# Shaping a minibinder against a helix-turn-helix protein

The target is a helix-turn-helix domain-containing protein from Burkholderiales: MTPQEALQKVVSIVGSQSRLAREIGGGVRQAHVHYWLTQAPVVPAEHCPSIERIVNHEVLCEELNPRVDWSVLRRQRAPCRP

The starting binder has 71 residues: GLSEKQKEKLVDKIVENTRKAFPETSEEAARKNAEEMVEEFAEEGGKEAIYELAKEFGDFFKELAEIIEND

This is the structural model for those sequences.
Amino acid sequence: MTPQEALQKVVSIVGSQSRLAREIGGGVRQAHVHYWLTQAPVVPAEHCPSIERIVNHEVLCEELNPRVDWSVLRRQRAPCRP
Amino acid sequence: GLSEKQKEKLVDKIVENTRKAFPETSEEAARKNAEEMVEEFAEEGGKEAIYELAKEFGDFFKELAEIIEND
């Protein structure tokens, strides 16, 4: 699933691009969401956690922006020391 | 301000852009979304809102700005 397809799934869950922009906040507009859906290579990393939270983890940061290593944030556990 | 003619042209272009990126999107769904976006532009100063997006992102939003200037 491409980042654009992942974000389209988010929009479908939320109901609209406009509503998603409102839920993200921080000056995000419907036009920004449209740009991410149609032109951007990935969803901007700073917005991925909020989007995942908005959709109750139905779409993941890894799906929205695979260029970032999200695994550190997800584990929150001490790795086995070598 | 956006005129009704400008709004209609903007909606048509946004629908075209959406369906190019997501060919399986219905015309109705794409148009509803485009109309909401144009309404937001109108609320935020009309062509100035579009010019700011064109400056920030370029590409598609420059096409929208061109529609307004060629009205």
């Amino acid at each position: 699933m491409t980042p654009q397809e992942a974000l389209q799934k988010v929009v479908s869950i939320v109901g609209s691009q406009s509503r998603l922009a409102r839920e993200i906040g921080g000056g995000v507009r419907q036009a920004h969401v449209h740009y991410w859906l149609t032109q951007a290579p990935v969803v901007p990393a700073e917005h991925c956690p909020s989007i995942e939270r908005i959709v109750n983890h139905e779409v993941l940061c890894e799906e929205l922006n695979p260029r970032v290593d999200w695994s550190v944030l997800r584990r929150q556990r001490a790795p086995c020391r070598p | 301000g956006l005129s009704e003619k400008q709004k209609e042209k903007l909606v048509d272009k946004i629908v075209e852009n959406t369906r190019k990126a997501f060919p399986e999107t219905s015309e109705e769904a794409a148009r509803k979304n485009a109309e909401e976006m144009v309404e937001e532009f109108a609320e935020e100063g009309g062509k100035e809102a579009i010019y700011e997006l064109a400056k920030e992102f370029g590409d598609f939003f420059k096409e929208l700005a061109e529609i307004i200037e060629n009205d």

The site centres on target Arg29, in a loop, and the helical residues from Gln30 to Gln39, with a further contact at Gln17. It offers a positive charge, several hydrogen-bonding side chains, and packing surfaces at Ala31, Tyr35 and Leu37. The binder meets it with four helices and their connecting loops.

Every structure and every effect on binding here is a computational prediction, not a measurement. Each round mutates the parent, the best binder so far, and only an improved variant replaces it.

## Round 1

G1S/N17H/F57V changes binder Gly1, which has no stable contact, Asn17 in helix 1, which hydrogen-bonds to target His34 and Thr38, and Phe57 in helix 3, which rests against target His32 and Tyr35. Bearing these substitutions, the binder is predicted to bind less strongly.

His17 lies against target Gln39 without either hydrogen bond, and Val57 reaches only target Tyr35. These losses probably outweigh the contacts gained elsewhere.

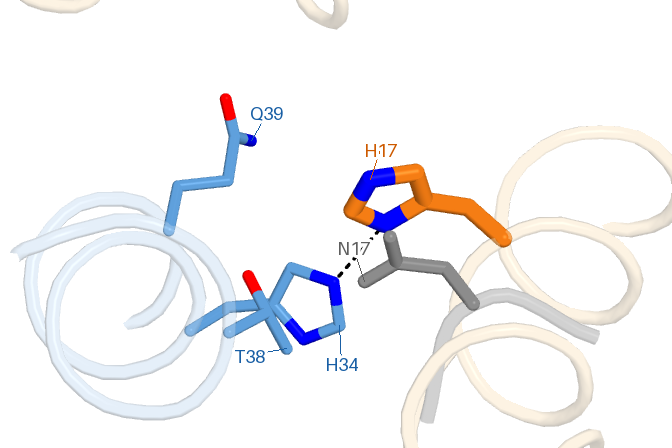
N17H near target His34, Thr38 and Gln39, with the old side chain gray, the new one orange and target residues blue. In every panel, a dashed line is a polar contact in that particular model; the description keeps to bonds found in a majority of the models.

## Round 2

T18S/E44L alters Thr18 in helix 1, which grazes target His34, and loop residue Glu44, which forms a salt bridge with target Arg29. The computed outcome is essentially no change, so the parent stays.

Ser18 still grazes the histidine, and Leu44 lies against the arginine. This salt bridge seems dispensable, at least when packing remains.

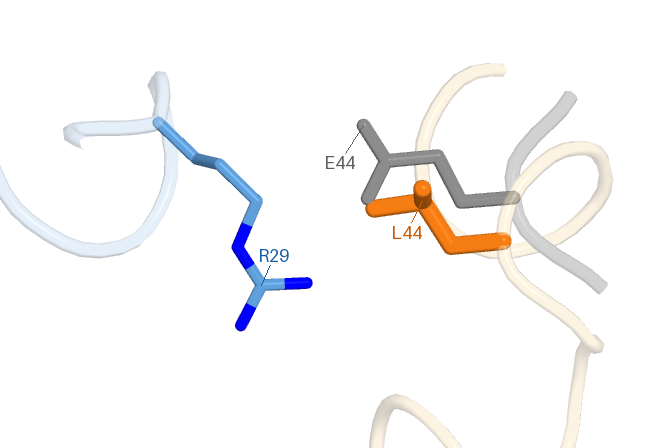
E44L beside target Arg29.

## Round 3

I14K/E40I replaces Ile14 in helix 1, in light contact with target His34, and Glu40 in helix 2, which hydrogen-bonds to the backbone of target Gln30. The modelled consequence for complex formation is a large loss.

No reliable pose emerges. Isoleucine cannot make the glutamate's hydrogen bond, and lysine puts charge at a hydrophobic position, so either could be responsible.

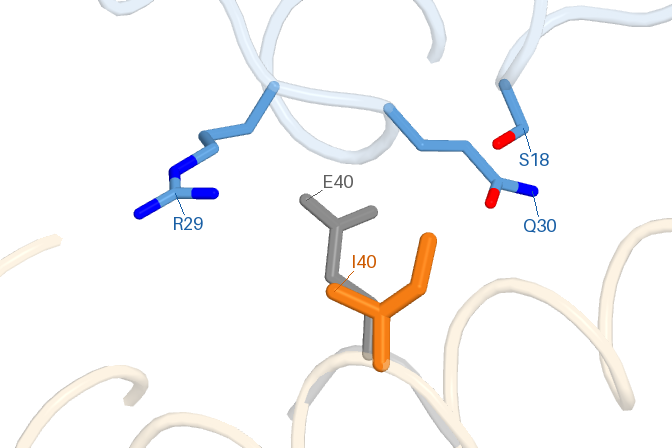
E40I laid onto the parent's pose, with target Ser18, Arg29 and Gln30.

## Round 4

N17L/E40Y changes two hydrogen-bonding residues: Asn17, the partner of target His34 and Thr38, and Glu40, the partner of target Gln30. In silico, affinity declines sharply relative to the parent.

The variant cannot be placed with confidence. Leucine is close to asparagine in size but lacks its amide, while tyrosine replaces a charge with a bulky ring. Lost polar contacts are a plausible cause.

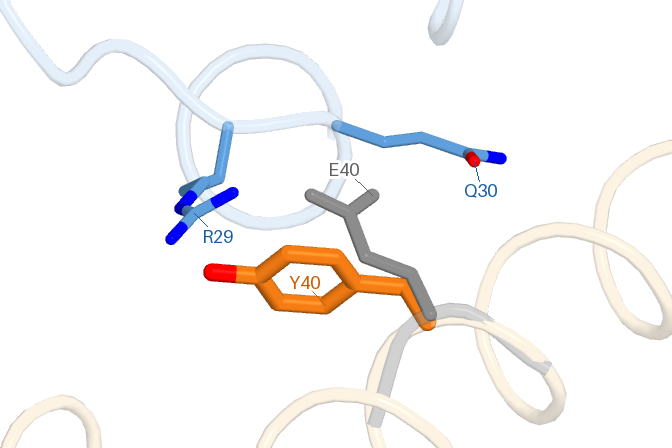
E40Y laid onto the parent's pose, with target Arg29 and Gln30.

## Round 5

M37Y/E44W/F57M changes Met37 in helix 2, which nestles against target Gln30, Ala31 and His34, along with Glu44 at target Arg29 and Phe57 at target His32 and Tyr35. With these mutations, the binder is expected to bind far less strongly.

Its position on the target is uncertain. A rigid tyrosine may not fit where flexible methionine does, though the other mutations could also contribute.

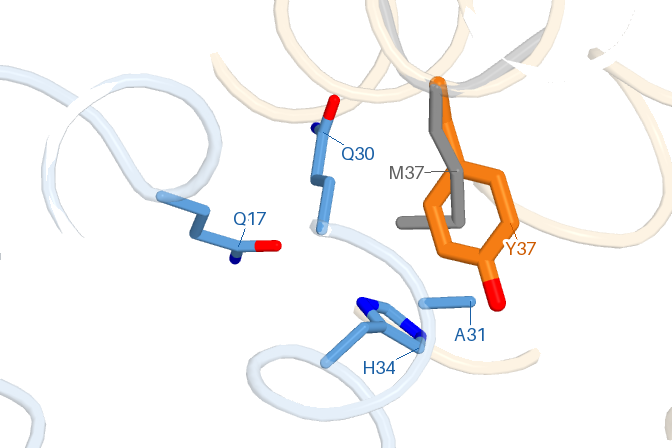
M37Y among target Gln17, Gln30, Ala31 and His34.

## Round 6

A21G/E44D/F61Q alters Ala21 in helix 1, against target Thr38, Glu44, paired with target Arg29, and Phe61 in helix 4, against target Ala31 and Tyr35. The predicted outcome for engagement of the target is a large loss.

There is no dependable pose to inspect. Glycine tends to destabilize helices and glutamine gives up aromatic packing, so both are suspects.

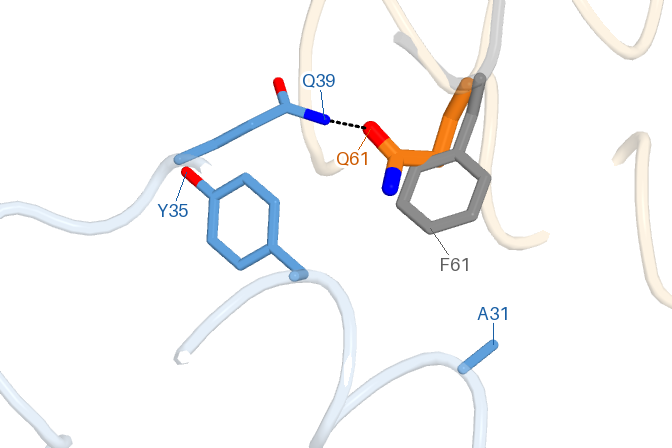
F61Q with target Ala31, Tyr35 and Gln39.

## Round 7

F22M/F57L replaces two aromatic residues: Phe22, in a loop touching target Gln4 and Leu37, and Phe57, against target His32 and Tyr35. The modelled consequence is a gain in binding, and this variant becomes the parent.

Met22 contacts target Gln8 and Leu37, while Leu57 keeps both of the ring's partners. Binder Glu56 gains a hydrogen bond to target His32, and Glu40 loses its bond to target Gln30. Slimmer hydrophobic side chains may let the surfaces settle together, but neither mutation can be credited alone.

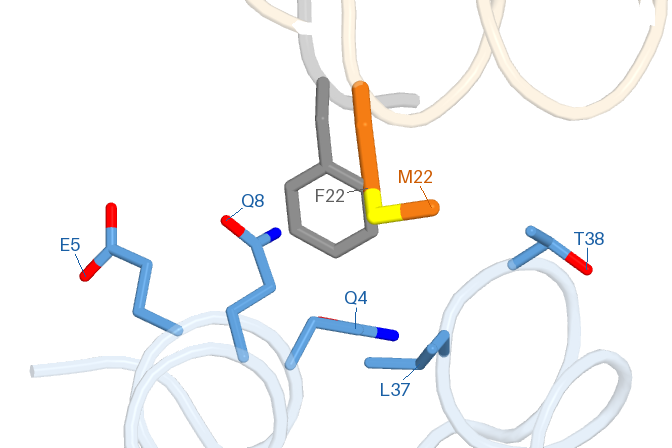
F22M with target Gln4, Glu5, Gln8, Leu37 and Thr38.

## Round 8

N17H/N33S/L57I changes Asn17, bonded to target His34 and Thr38, Asn33 in helix 2, bonded to target Gln17 and Gln30, and Leu57, against target His32 and Tyr35. Computed affinity declines relative to the parent.

Ser33 keeps the hydrogen bonds but loses packing against target Gln17, and Ile57 keeps its neighbours. His17 only brushes the asparagine's partners, making it a likely contributor, as in round 1.

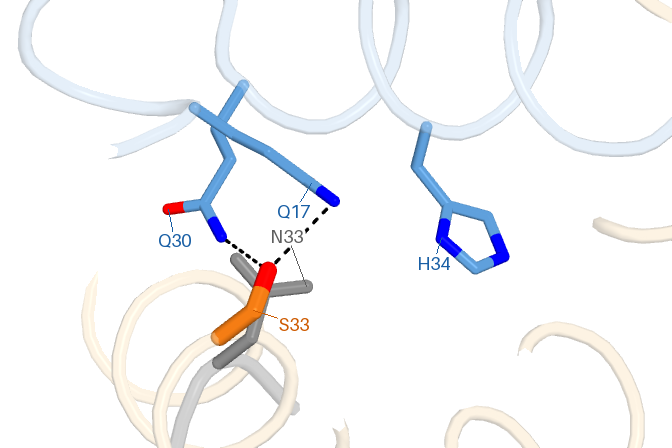
N33S with target Gln17, Gln30 and His34.

## Round 9

N17M/M22K/F41W alters Asn17 at target His34 and Thr38, Met22 at target Gln8 and Leu37, and Phe41 in helix 2, against target Ala31. So modified, the binder is predicted to bind less strongly.

Met17 has no lasting contact, and Trp41 hardly reaches the alanine. Lys22 hydrogen-bonds to target Gln4 and touches target Thr38, apparently too little to compensate.

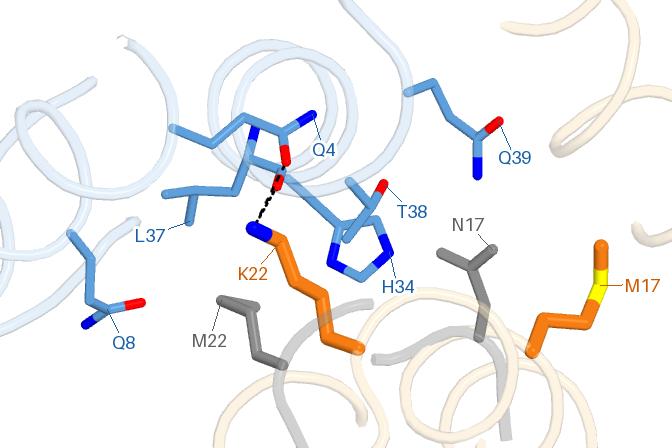
M22K and N17M with target Gln4, Gln8, His34, Leu37, Thr38 and Gln39.

## Round 10

L53I/L57S changes two leucines in helix 3: Leu53, against target Ala31, and Leu57, against target His32 and Tyr35. The computed outcome for binding is a loss.

Ile53 adds contact with target His32, while Ser57 retains only target Tyr35. A small polar serine probably covers these rings poorly, although isoleucine's branching may also matter.

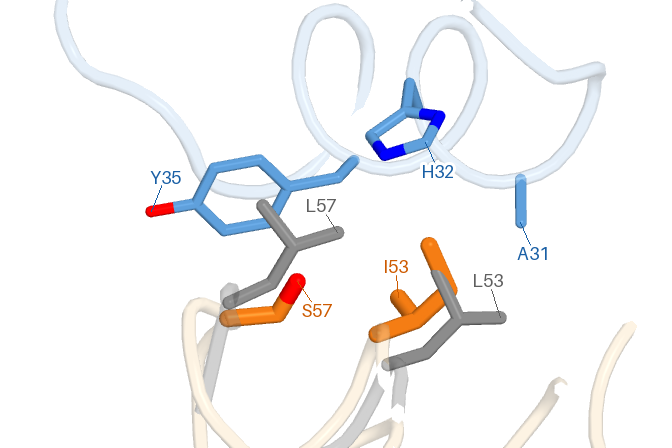
L53I and L57S with target Ala31, His32 and Tyr35.

## Round 11

E36D/D59G/F60L alters Glu36 in helix 2, which skims target Ser18 and Gln30, loop residue Asp59, which has no stable contact, and Phe60 in helix 4, against target His34 and Gln39. The predicted consequence for complex formation is a gain, and all three are carried forward.

Leu60 makes a backbone hydrogen bond to target Gln39, while Asp36 and Gly59 touch the target only lightly. A salt bridge between the parent's Glu40 and target Arg29 disappears. A flexible glycine beside a smaller side chain may help the backbone approach the glutamine.

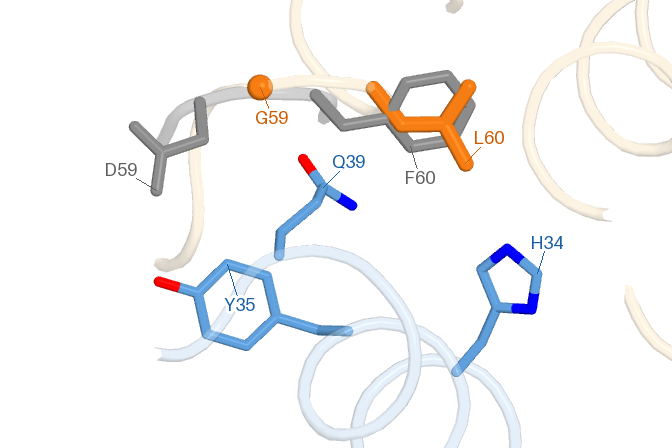
F60L and D59G with target His34, Tyr35 and Gln39.

## Round 12

E40R/L60A replaces Glu40, now in faint contact with target Arg29 and Gln30, and Leu60, with its backbone bond to target Gln39. In silico, affinity falls far below the parent's.

No trustworthy pose results. Arg40 could repel target Arg29, and alanine may be too small to hold helix 4 in position.

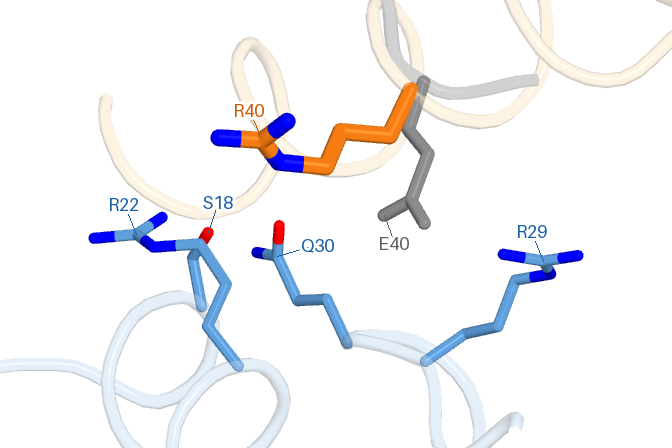
E40R laid onto the parent's pose, with target Ser18, Arg22, Arg29 and Gln30.

## Round 13

F41L/E44D shrinks Phe41, which touches target Ala31, and Glu44, which pairs with target Arg29. Bearing both substitutions, the binder is predicted to bind more strongly and becomes the parent.

Contacts gather around target Arg29: binder Leu41 leans on it, Asp44 adds a backbone hydrogen bond to the salt bridge, and Glu40 regains its own salt bridge. Binder Leu53 also reaches target His32, while contacts with target Gln8 are lost. Enclosing the arginine probably explains the gain. E44D also appears in round 6, which suggests that the loss there comes from its companions or their context.

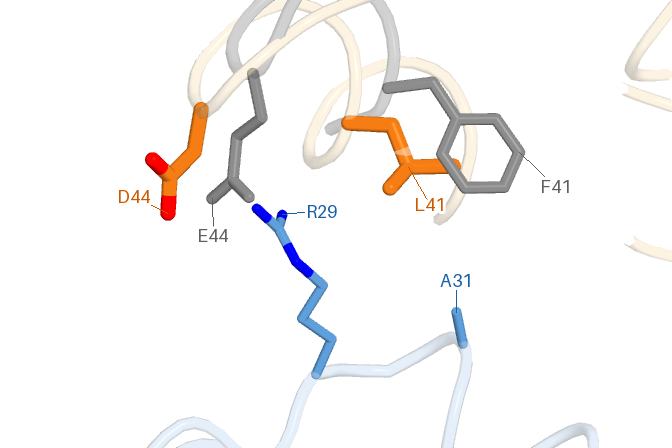
E44D and F41L with target Arg29 and Ala31.

## Round 14

G1S/F61Y/K62S changes Phe61, against target Ala31 and Tyr35, plus Gly1 and helix 4 residue Lys62, neither in stable contact. The modelled outcome for engagement is an improvement, and all three are kept.

Tyr61 preserves the ring's packing and adds a hydrogen bond to the backbone of target Ala31, though binder Leu57 leaves target His32. Neither serine engages the target, so the new hydroxyl is an attractive explanation, but it is not tested alone.

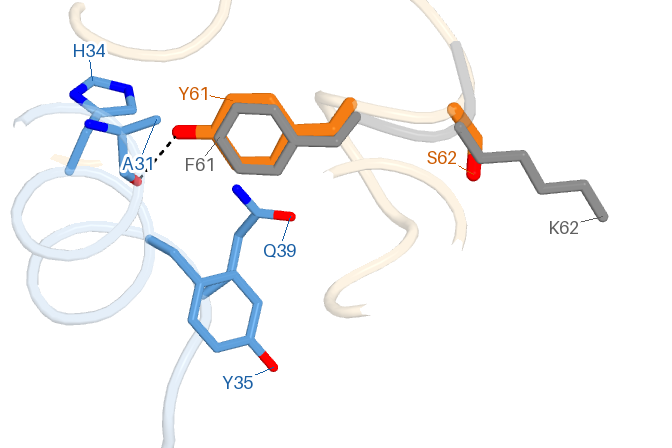
F61Y and K62S with target Ala31, His34, Tyr35 and Gln39.

## Round 15

L53M/L60A replaces Leu53, against target Ala31 and His32, and Leu60, bonded to target Gln39. The computed consequence for binding is a large loss.

Met53 keeps both partners, but Ala60 loses the backbone bond. Binder Asn17 also loses its bond to target His34, and Glu40 its salt bridge. Together with round 12, this suggests that a side chain can matter even when the contact runs through the backbone.

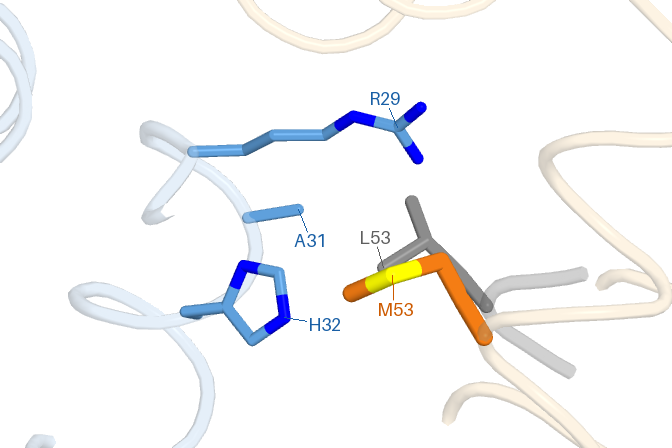
L53M with target Arg29, Ala31 and His32.

## Round 16

N33G/L53V/Y61K alters Asn33 at target Gln17 and Gln30, Leu53 at target Ala31 and His32, and Tyr61 at target Ala31 and Tyr35. Predicted affinity drops steeply relative to the parent.

The complex has no convincing arrangement. Removing an amide, hydrophobic bulk and an aromatic ring together probably weakens several anchors at once.

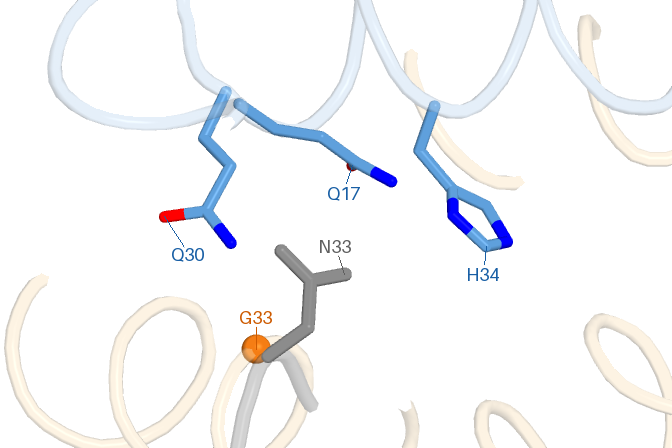
N33G laid onto the parent's pose, with target Gln17, Gln30 and His34.

## Round 17

I14K/L57M changes Ile14, which grazes target His34, and Leu57, against target Tyr35. With this pair, the binder is expected to bind less strongly.

Lys14 hydrogen-bonds to target Gln30 and lies against target His34, while Met57 reaches target His32 and Tyr35. However, binder Asn33 loses its side-chain bonds to target Gln17 and Gln30. The lysine may compete for Gln30, displacing contacts worth more than its own.

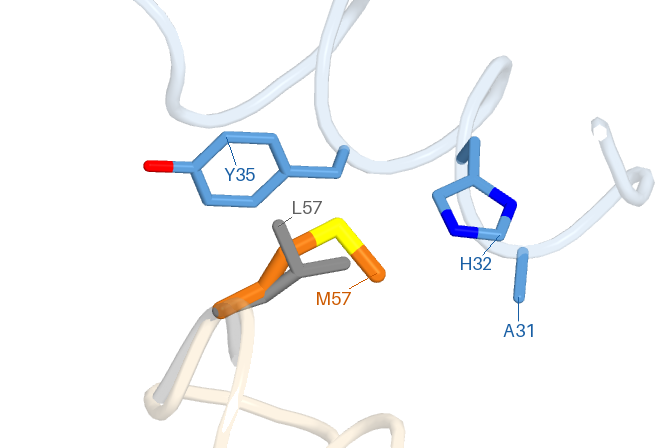
L57M with target Ala31, His32 and Tyr35.

## What the target wants

The best design comes from round 14: SLSEKQKEKLVDKIVENTRKAMPETSEEAARKNAEDMVEELAEDGGKEAIYELAKELGGLYSELAEIIEND

It carries G1S/F22M/E36D/F41L/E44D/F57L/D59G/F60L/F61Y/K62S and is predicted to bind far better than the starting binder, with a confidently modelled interface.

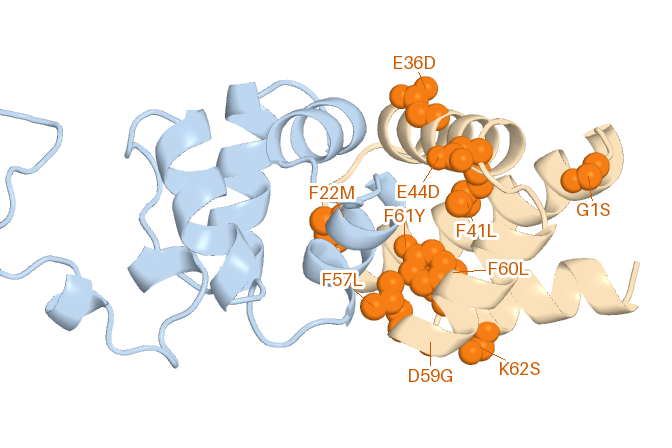
The final complex, with the target pale blue, the binder pale orange and side chains that differ from the start as orange spheres.

The predictions favor a hydrophobic centre, with binder Met37, Leu53, Leu57 and Tyr61 covering target Ala31, His32, His34 and Tyr35, and the tyrosine also bonding to the target backbone. Binder Ala21 and Met22 extend the packing to target Thr38 and Leu37.

Around this centre, they favor well-placed polar groups: Asn17 for target His34, Asn33 for target Gln17 and Gln30, and Glu56 for target His32. Target Arg29 is best served by acidic residues at binder positions 40 and 44 with leucine at 41, and target Gln39 by the backbone of binder Leu60, following Gly59.

They disfavor variants that replace Asn17 or Glu40, put lysine at 14, shrink 60 to alanine or remove the ring at 61. Because every mutation arrives with others, these preferences are inferences from combinations.